Designing a nanobody against a helical face of a phage protein

A tyrosine sits on one helix of the target, a phage protein, with a cysteine and a row of glutamates farther along the same face. The binder is a nanobody, a single antibody domain whose recognition loops are called CDR1, CDR2 and CDR3. Every structure and binding change described here is computed, not measured.

Target sequence: MSVESNTMIEELGDKGHWLRKFRKAKNLNTLQLMVSNAIDKYHKTPAIAAAIYLAECQREREMEQGRYLDR

Starting nanobody: QVQLVETGGGLVQPGGSLRLSCTASGFTSSGSYMHWVRQAPGKGLEWLSGIHISTLYSFYADSVKGRFTISRDNAKNTLYLQMNSLQPDDTAVYFCAKGISATLISAMDYWGQGTQVTVSS

Co-folded model of the target and the binder:
């Protein structure tokens, strides 16, 4: 096992990491393309898949309300 | 063209169980969620559960967590909702839906016709 694998899981397992990326999406279709690319790449790592999903859920709420949210 | 057909609804006594099925045709392999949503008499749509098609990661509304279980059979292109401990206020038309959104009902593009579940003595 390598330190790079643990560092990658720590970084990519963080909701904030994905939310910052997803906040660049201008609409729901763009958001879903970003999510699909991320899931295609990381779906076999449960901690990362969970972070992607939680960030997607928050970003969808932000788009509906028209503002950034704390959670 | 995606088509969704729900089956398995019916009349059940309080405390009973029921398993709903949703058979999909025109299935895509990525970028989509499938969901169960219900509409009780005289009420709006209530999202219950969703599953990511590719990873099978599943998630639930708090109101049904612990009682309902979403699952998918890849070989049959079929989505399931196992409903346990049913009560009269679970009486509703149950829909399966497909879309790109994890939670937004307004972003679900494909809907089944619905199946009636009635929980009554």
């Amino acid at each position: 096992m390598s330190v790079e694998s643990n560092t990658m899981i720590e970084e990519l397992g963080d909701k904030g990491h994905w939310l910052r990326k997803f906040r660049k999406a201008k609409n729901l279709n763009t958001l879903q393309l970003m999510v699909s690319n991320a899931i295609d790449k990381y779906h076999k790592t449960p901690a990362i898949a969970a972070a992607i999903y939680l960030a997607e859920c928050q970003r969808e709420r932000e788009m509906e309300q028209g503002r950034y949210l704390d959670r | 063209q995606v088509q969704l057909v729900e089956t398995g609804g019916g009349l059940v006594q309080p405390g009973g169980s029921l398993r709903l099925s949703c058979t999909a045709s025109g299935f895509t392999s990525s970028g989509s969620y499938m969901h169960w949503v219900r509409q009780a008499p005289g009420k709006g749509l209530e999202w219950l559960s969703g599953i990511h098609i590719s990873t099978l990661y599943s998630f639930y509304a708090d109101s049904v967590k612990g009682r309902f279980t979403i699952s998918r059979d890849n070989a049959k292109n079929t989505l399931y909702l196992q409903m346990n401990s049913l009560q009269p206020d679970d009486t509703a038309v149950y829909f399966c839906a497909k879309g790109i959104s994890a939670t937004l009902i307004s972003a679900m593009d494909y809907w089944g016709q619905g199946t009636q579940v009635t929980v009554s003595s």

Residues are numbered sequentially along each chain, not by an antibody scheme. Every swap is made in the binder, on the current lead, meaning the best design so far. At first that is the starting nanobody, which has no reliably predicted position on the target.

The first variant is Tyr33→Asn in CDR1, where the tyrosine has no assignable contacts. Basically, the swap pushes predicted binding downward. The variant cannot be placed reliably either, so contacts offer no explanation.

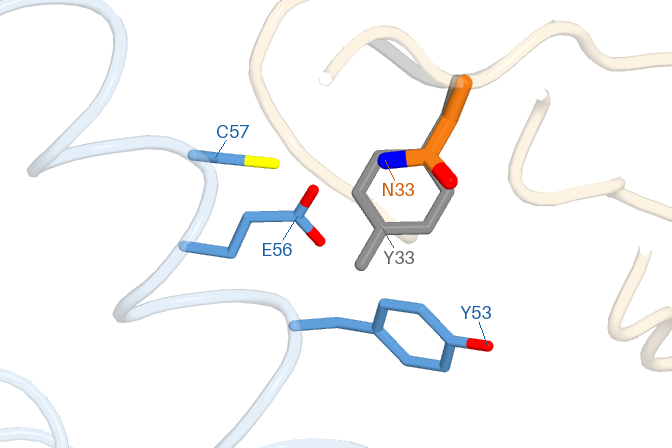
Tyr33→Asn, with the old binder laid onto the new pose, showing the old side chain in gray, the new one in orange and target Tyr53, Glu56 and Cys57 in blue. The close-ups each come from a single predicted structure, whose polar contacts are dashed; the description keeps to bonds found in a majority of the models.

Ser101→Met changes a CDR3 serine whose partners are equally uncertain. The thing to know about this swap is that it leaves the modelled interaction about where it was. The longer, greasier side chain brings no settled placement and is not kept.

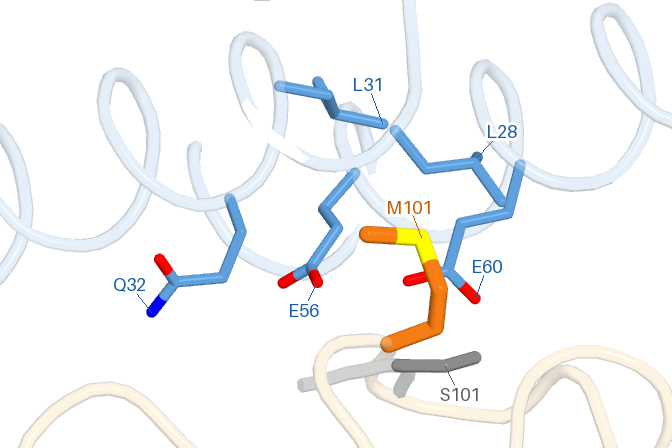
Ser101→Met with target Leu28, Gln32, Glu56 and Glu60.

Tyr33→Arg and Ile100→Ser come together, again replacing residues without dependable contacts. This variant is little different from the current lead in predicted binding. Arg33 lies against target Tyr53 and forms a salt bridge with target Glu56, while Ser100 in CDR3 meets target Gln32. Plausible contacts evidently do not guarantee a gain, and the starting design stays.

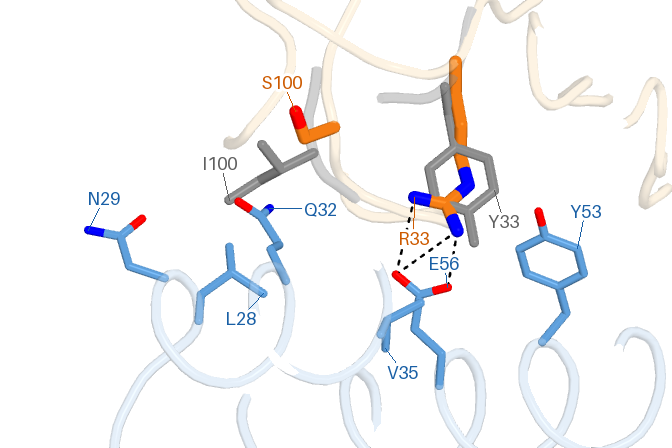
Tyr33→Arg and Ile100→Ser with target Leu28, Gln32, Tyr53 and Glu56.

Next, two serines with no assignable partners are changed: Ser32→Pro in CDR1 and Ser101→Ala in CDR3. The predicted outcome for binding is a large improvement, and this becomes the current lead. The binder now has a defined position, with its Pro32 against target Gln32 and its Ala101 against target Glu60. Proline restricts the backbone and may steady CDR1, while alanine has no hydroxyl to strip of water, but this variant cannot divide the credit.

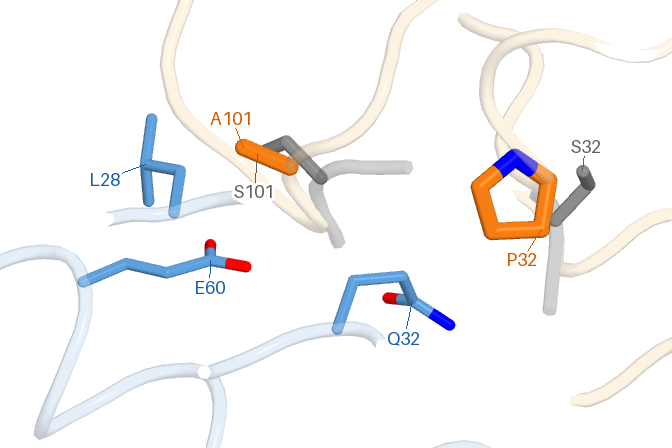
Ser32→Pro and Ser101→Ala with target Leu28, Gln32 and Glu60.

Leu104→Asp replaces a CDR3 leucine nestled among target Leu28, Glu60 and Glu64. The variant is expected to bind far less strongly. The packing disappears, and Asp104 sits close to the negative charge of target Glu64. Lost hydrophobic contact and charge repulsion probably both contribute.

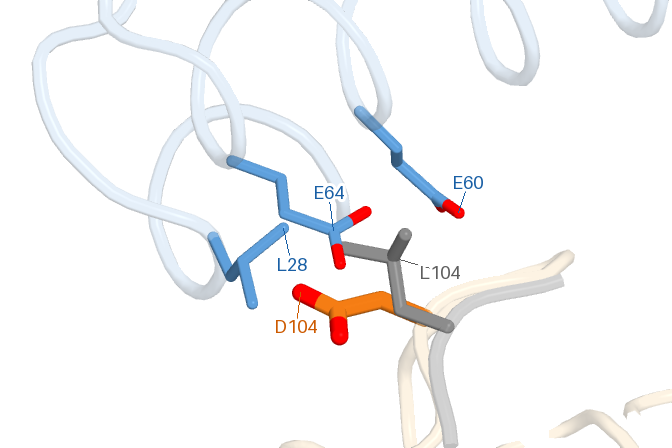
Leu104→Asp with target Leu28, Glu60 and Glu64.

Thr103→Ile alters the neighbouring residue, whose backbone hydrogen-bonds to target Glu60. The predicted effect is that binding gets stronger, and the swap joins the current lead. Ile103 keeps the backbone bond and adds packing against target Cys57, Glu60 and Arg61. Glutamate and arginine have hydrocarbon stems beneath their charged tips, which may be why a nonpolar side chain suits this spot.

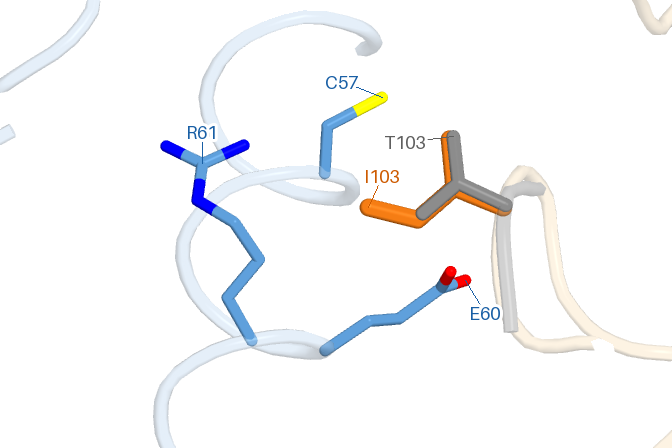
Thr103→Ile with target Cys57, Glu60 and Arg61.

Ile100→Asn puts an amide where isoleucine covers target Leu28, Asn29 and Gln32. Basically, this drives computed binding down. Asn100 reaches only target Gln32, and binder Pro32 loses its own contact with that glutamine. The isoleucine seems both to cover this helix better and to help seat CDR1.

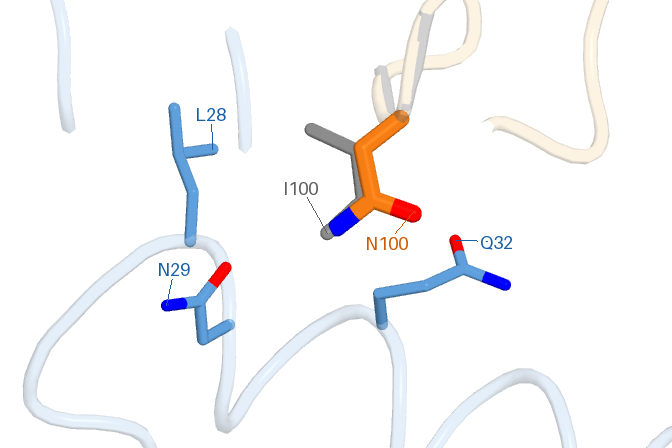
Ile100→Asn with target Leu28, Asn29 and Gln32.

Tyr33→Asn returns, now with Thr55→Met in CDR2. In the current lead, Tyr33 rests on target Tyr53 and Glu56 and hydrogen-bonds to the latter, while Thr55 hydrogen-bonds to target Tyr53. The thing to know about this pair is that it greatly weakens the predicted interaction. The binder no longer has a reliable placement, perhaps because both anchors go at once, though their separate shares are unknown.

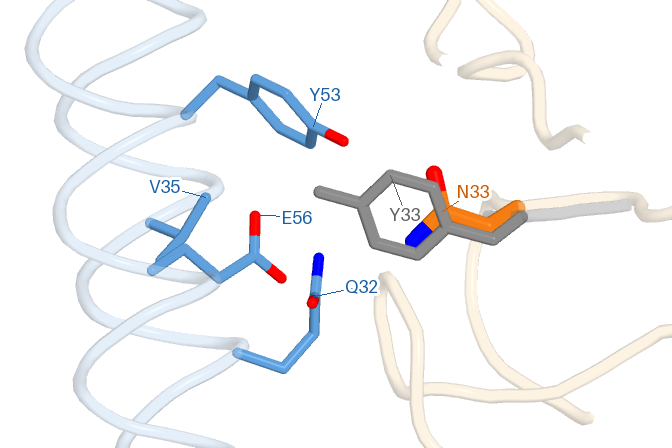
Tyr33→Asn with target Gln32, Val35, Tyr53 and Glu56.

Tyr33→Ala, on its own, removes the ring and hydroxyl that engage target Tyr53 and Glu56. This variant is modelled as a much weaker binder than the current lead. Ala33 makes no lasting contact, and a new hydrogen bond from binder His52 to target Glu56 does not compensate. A methyl group is probably too short to span the gap.

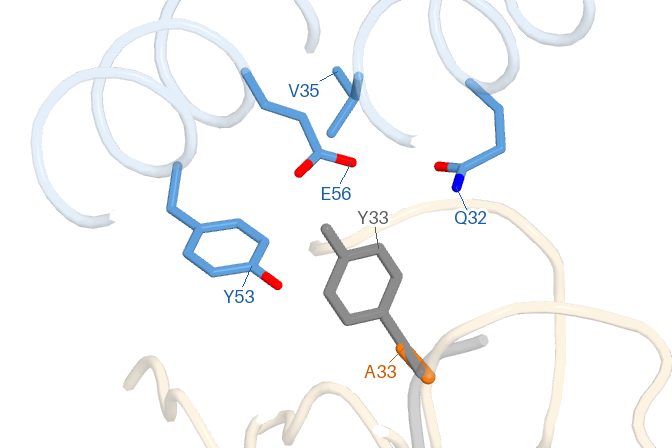
Tyr33→Ala with target Gln32, Val35, Tyr53 and Glu56.

An earlier change is now reversed: Ala101→Ser, where the alanine only grazes target Glu60 since Ile103 arrived. The computed outcome is a decline in binding. Ser101 gains a hydrogen bond to target Glu60, but binder Ile100 comes away from target Leu28. The bond may shift the loop at the expense of packing, which suggests that alanine contributed to the earlier paired gain.

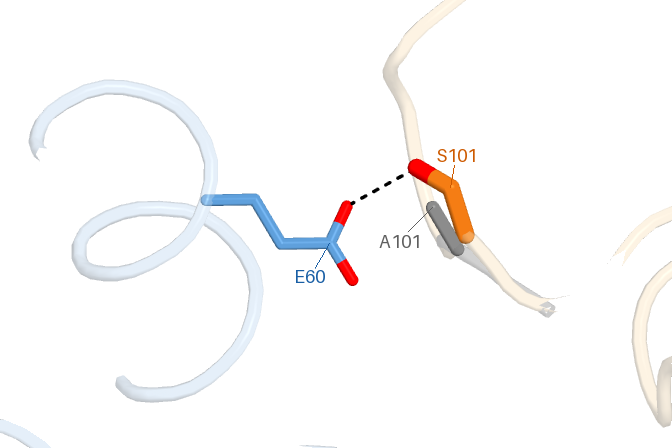
Ala101→Ser with target Glu60.

Ala107→Trp enlarges a CDR3 residue that just brushes target Leu28. The variant is predicted to bind less strongly. Trp107 does settle against that leucine, but binder Leu104 loses its contact there. The big ring appears to displace a useful neighbour.

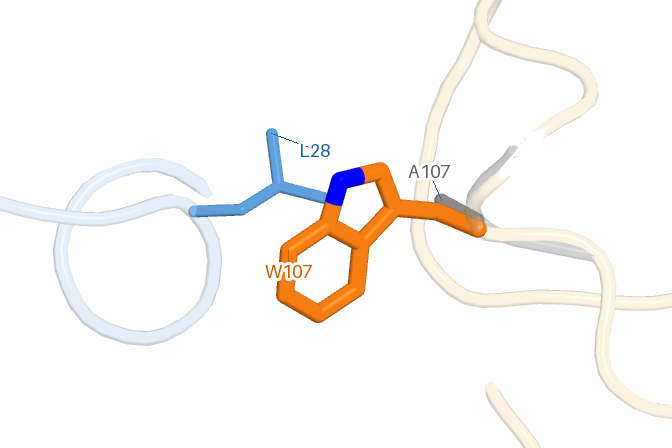
Ala107→Trp with target Leu28.

Pro32→Gly and Leu104→Asp together replace the proline touching target Gln32 and the leucine touching target Leu28, Glu60 and Glu64. The expected effect is that binding gets far weaker. No dependable docking position remains. The aspartate was already very costly alone, so any further harm from glycine's flexibility cannot be separated out.

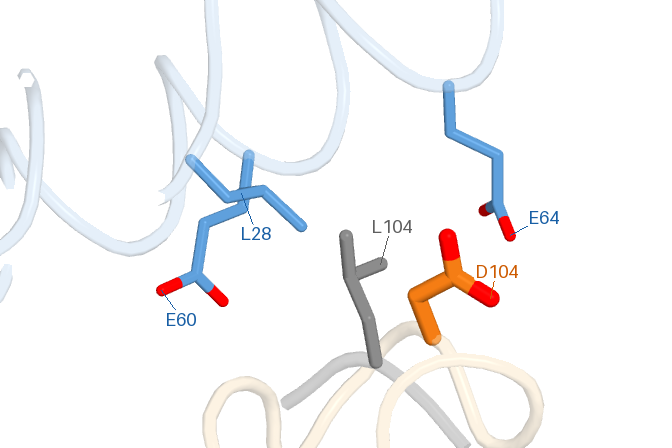
Leu104→Asp, with the variant laid onto the earlier design's pose, beside target Leu28, Glu60 and Glu64.

Tyr33→Gln offers a flexible polar side chain in place of the ring lying on target Tyr53 and Glu56. Basically, it pushes predicted binding sharply downward. Gln33 hydrogen-bonds to target Gln32 and keeps none of the tyrosine's contacts. Taken with alanine and asparagine, this suggests that the position needs enough reach and bulk to engage target Glu56.

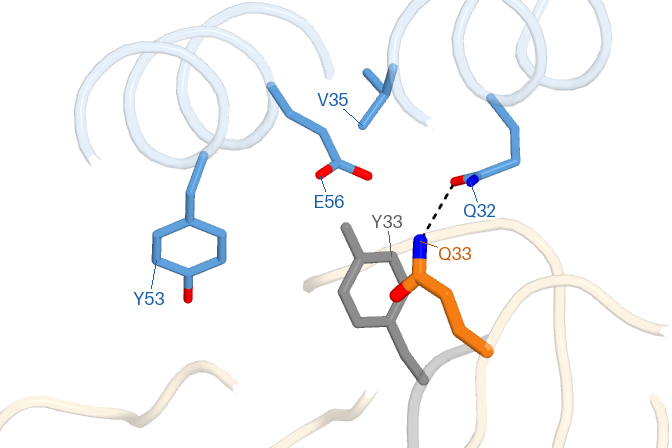
Tyr33→Gln with target Gln32, Val35, Tyr53 and Glu56.

Gly31→Asn adds a side chain at a CDR1 position with no persistent target contact. The thing to know here is that the modelled interaction is essentially left alone. Asn31 finds no regular partner either, which probably explains the indifference, and glycine stays.

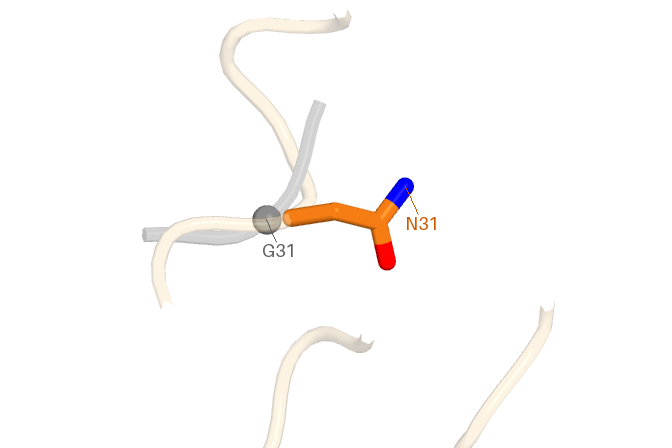
Gly31→Asn, with no target residue near enough to draw.

His52→Glu changes a CDR2 histidine that leans on target Tyr53. The variant is about level with the current lead in computed binding and is not carried forward. Glu52 leans on the same tyrosine, so that contact apparently does not require a ring.

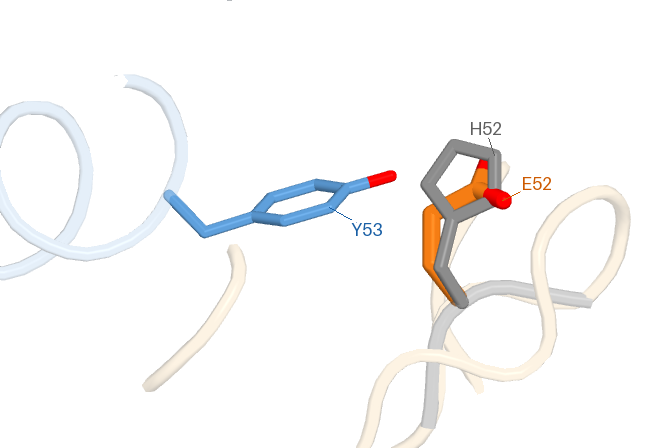
His52→Glu with target Tyr53.

Another change is made to the same histidine beside target Tyr53: His52→Arg. The predicted outcome is an improvement in binding, and this variant becomes the current lead. Arg52 keeps the tyrosine contact and hydrogen-bonds to target Gln32 and Ser36. The backbone of binder Ile100 also gains a bond to target Gln32, although binder Tyr33 no longer rests on target Tyr53. Arginine's length and hydrogen-bond donors probably let it bridge the two target helices in a way that histidine and glutamate do not.

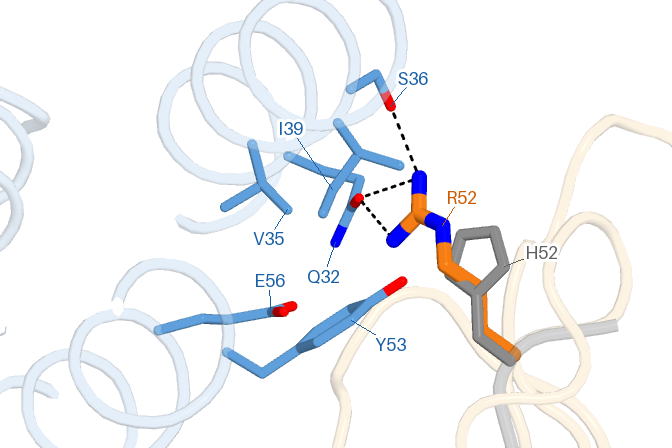
His52→Arg with target Gln32, Ser36, Ile39 and Tyr53.

Tyr57→Trp and Ser106→Arg alter a CDR2 tyrosine that lies against target Tyr53 and a CDR3 serine that skims target Glu64. The variant is expected to bind less strongly. Arg106 packs and forms a salt bridge with target Glu64, while Trp57 moves onto target Pro46 and Ala49. Meanwhile, target Tyr53 loses its packing with binder Arg52 and its bond to binder Thr55, and binder Phe59 leaves target Cys57. The disturbance across CDR2 seems to outweigh the salt bridge, though neither swap can be blamed alone.

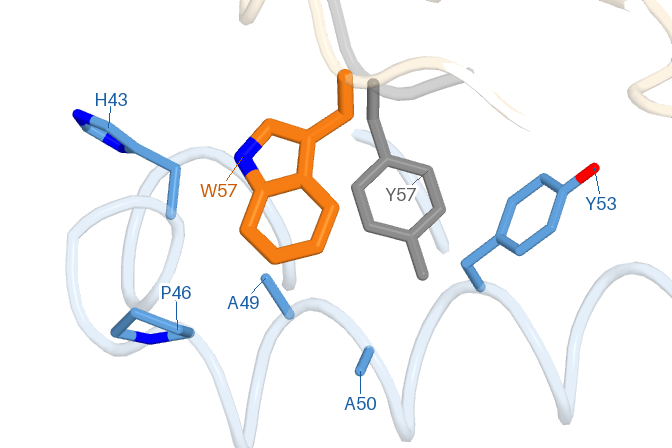
Tyr57→Trp with target Pro46, Ala49 and Tyr53.

Leu104→Arg and Ser106→Asp replace the leucine among target Leu28, Glu60 and Glu64 and the serine at the edge of that last glutamate. The modelled effect is that binding gets much weaker. Arg104 touches both glutamates and makes a backbone bond to target Glu60, but misses target Leu28, and Asp106 brings a like charge near target Glu64. Binder Thr55 gains contact with target His43 as binder Phe59 leaves target Cys57. Lost nonpolar packing, repulsion or both could be responsible.

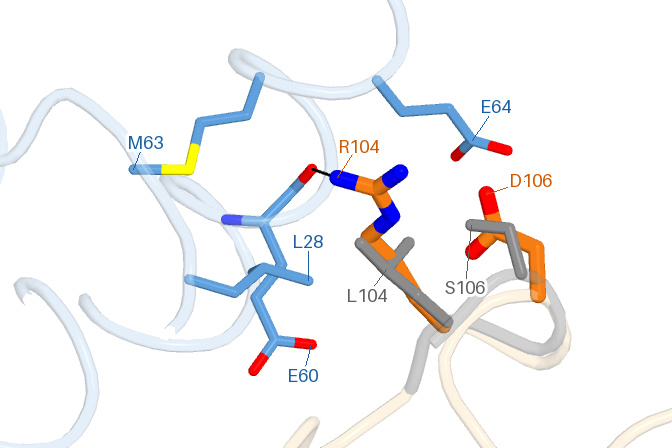
Leu104→Arg and Ser106→Asp with target Leu28, Glu60, Met63 and Glu64.

Ile103→Val trims a carbon from the side chain spanning target Cys57, Glu60 and Arg61. Basically, this lowers predicted binding. Val103 retains the backbone bond to target Glu60 but packs only against target Cys57. Binder Ala102 gains contact with target Tyr53 and binder Ser106 bonds to target Glu64, yet binder Arg52 and Thr55 lose their links to target Tyr53, and binder Phe59 leaves target Cys57. Like the similarly sized threonine, valine seems too short to fill this spot.

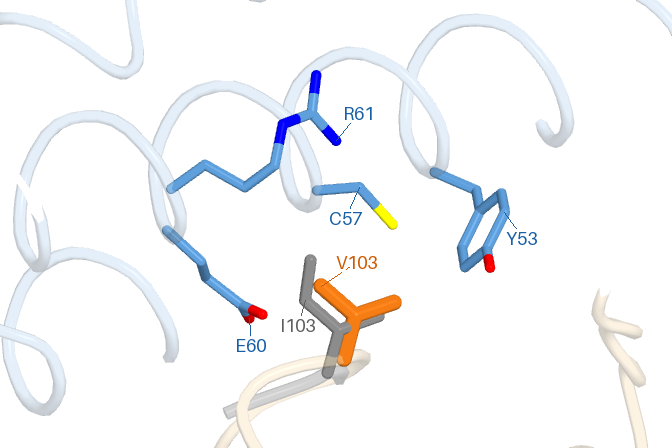
Ile103→Val with target Tyr53, Cys57, Glu60 and Arg61.

The best design overall carries Ser32→Pro, His52→Arg, Ser101→Ala and Thr103→Ile. It is predicted to bind far better than the starting nanobody, with a confidently modelled interface.

Final sequence: QVQLVETGGGLVQPGGSLRLSCTASGFTSSGPYMHWVRQAPGKGLEWLSGIRISTLYSFYADSVKGRFTISRDNAKNTLYLQMNSLQPDDTAVYFCAKGIAAILISAMDYWGQGTQVTVSS

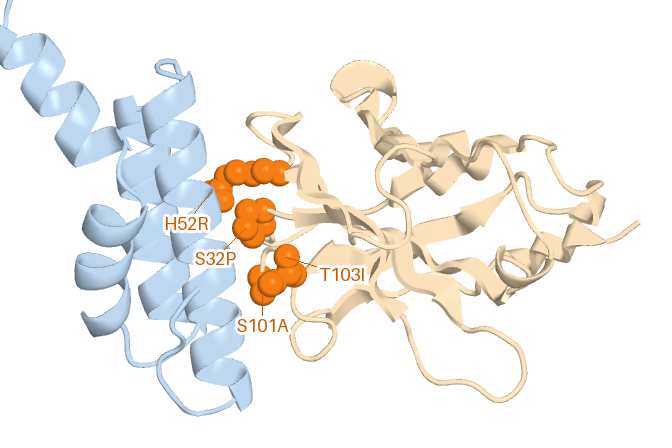
The whole final complex, with the target in pale blue, the binder in pale orange and the side chains that differ from the start as orange spheres.

Against this target, the predictions favor a largely nonpolar CDR3, despite the charged surface it covers. Binder Ile100 lies across target Leu28, Asn29 and Gln32, binder Ile103 across target Cys57, Glu60 and Arg61, and binder Leu104 across target Leu28, Glu60 and Glu64. The loop's backbone, at Ala102 and Ile103, supplies the hydrogen bonds to target Glu60, and alanine is preferred to serine at binder position 101.

In the other loops, the predictions favor binder Tyr33 for packing and bonding to target Glu56, and binder Arg52 for reaching target Gln32 and Ser36. Binder Pro32 rests on target Gln32, although its own contribution is never isolated. Binder Arg52, Thr55, Tyr57 and Phe59 surround target Tyr53, an arrangement that appears worth preserving.

The predictions disfavor acidic side chains near target Glu64, smaller replacements for binder Tyr33 or Ile103, polar replacements for binder Ile100 or Leu104, and bulk at binder position 107 that competes for target Leu28. A new hydrogen bond or salt bridge should always be weighed against the packing that is lost around it.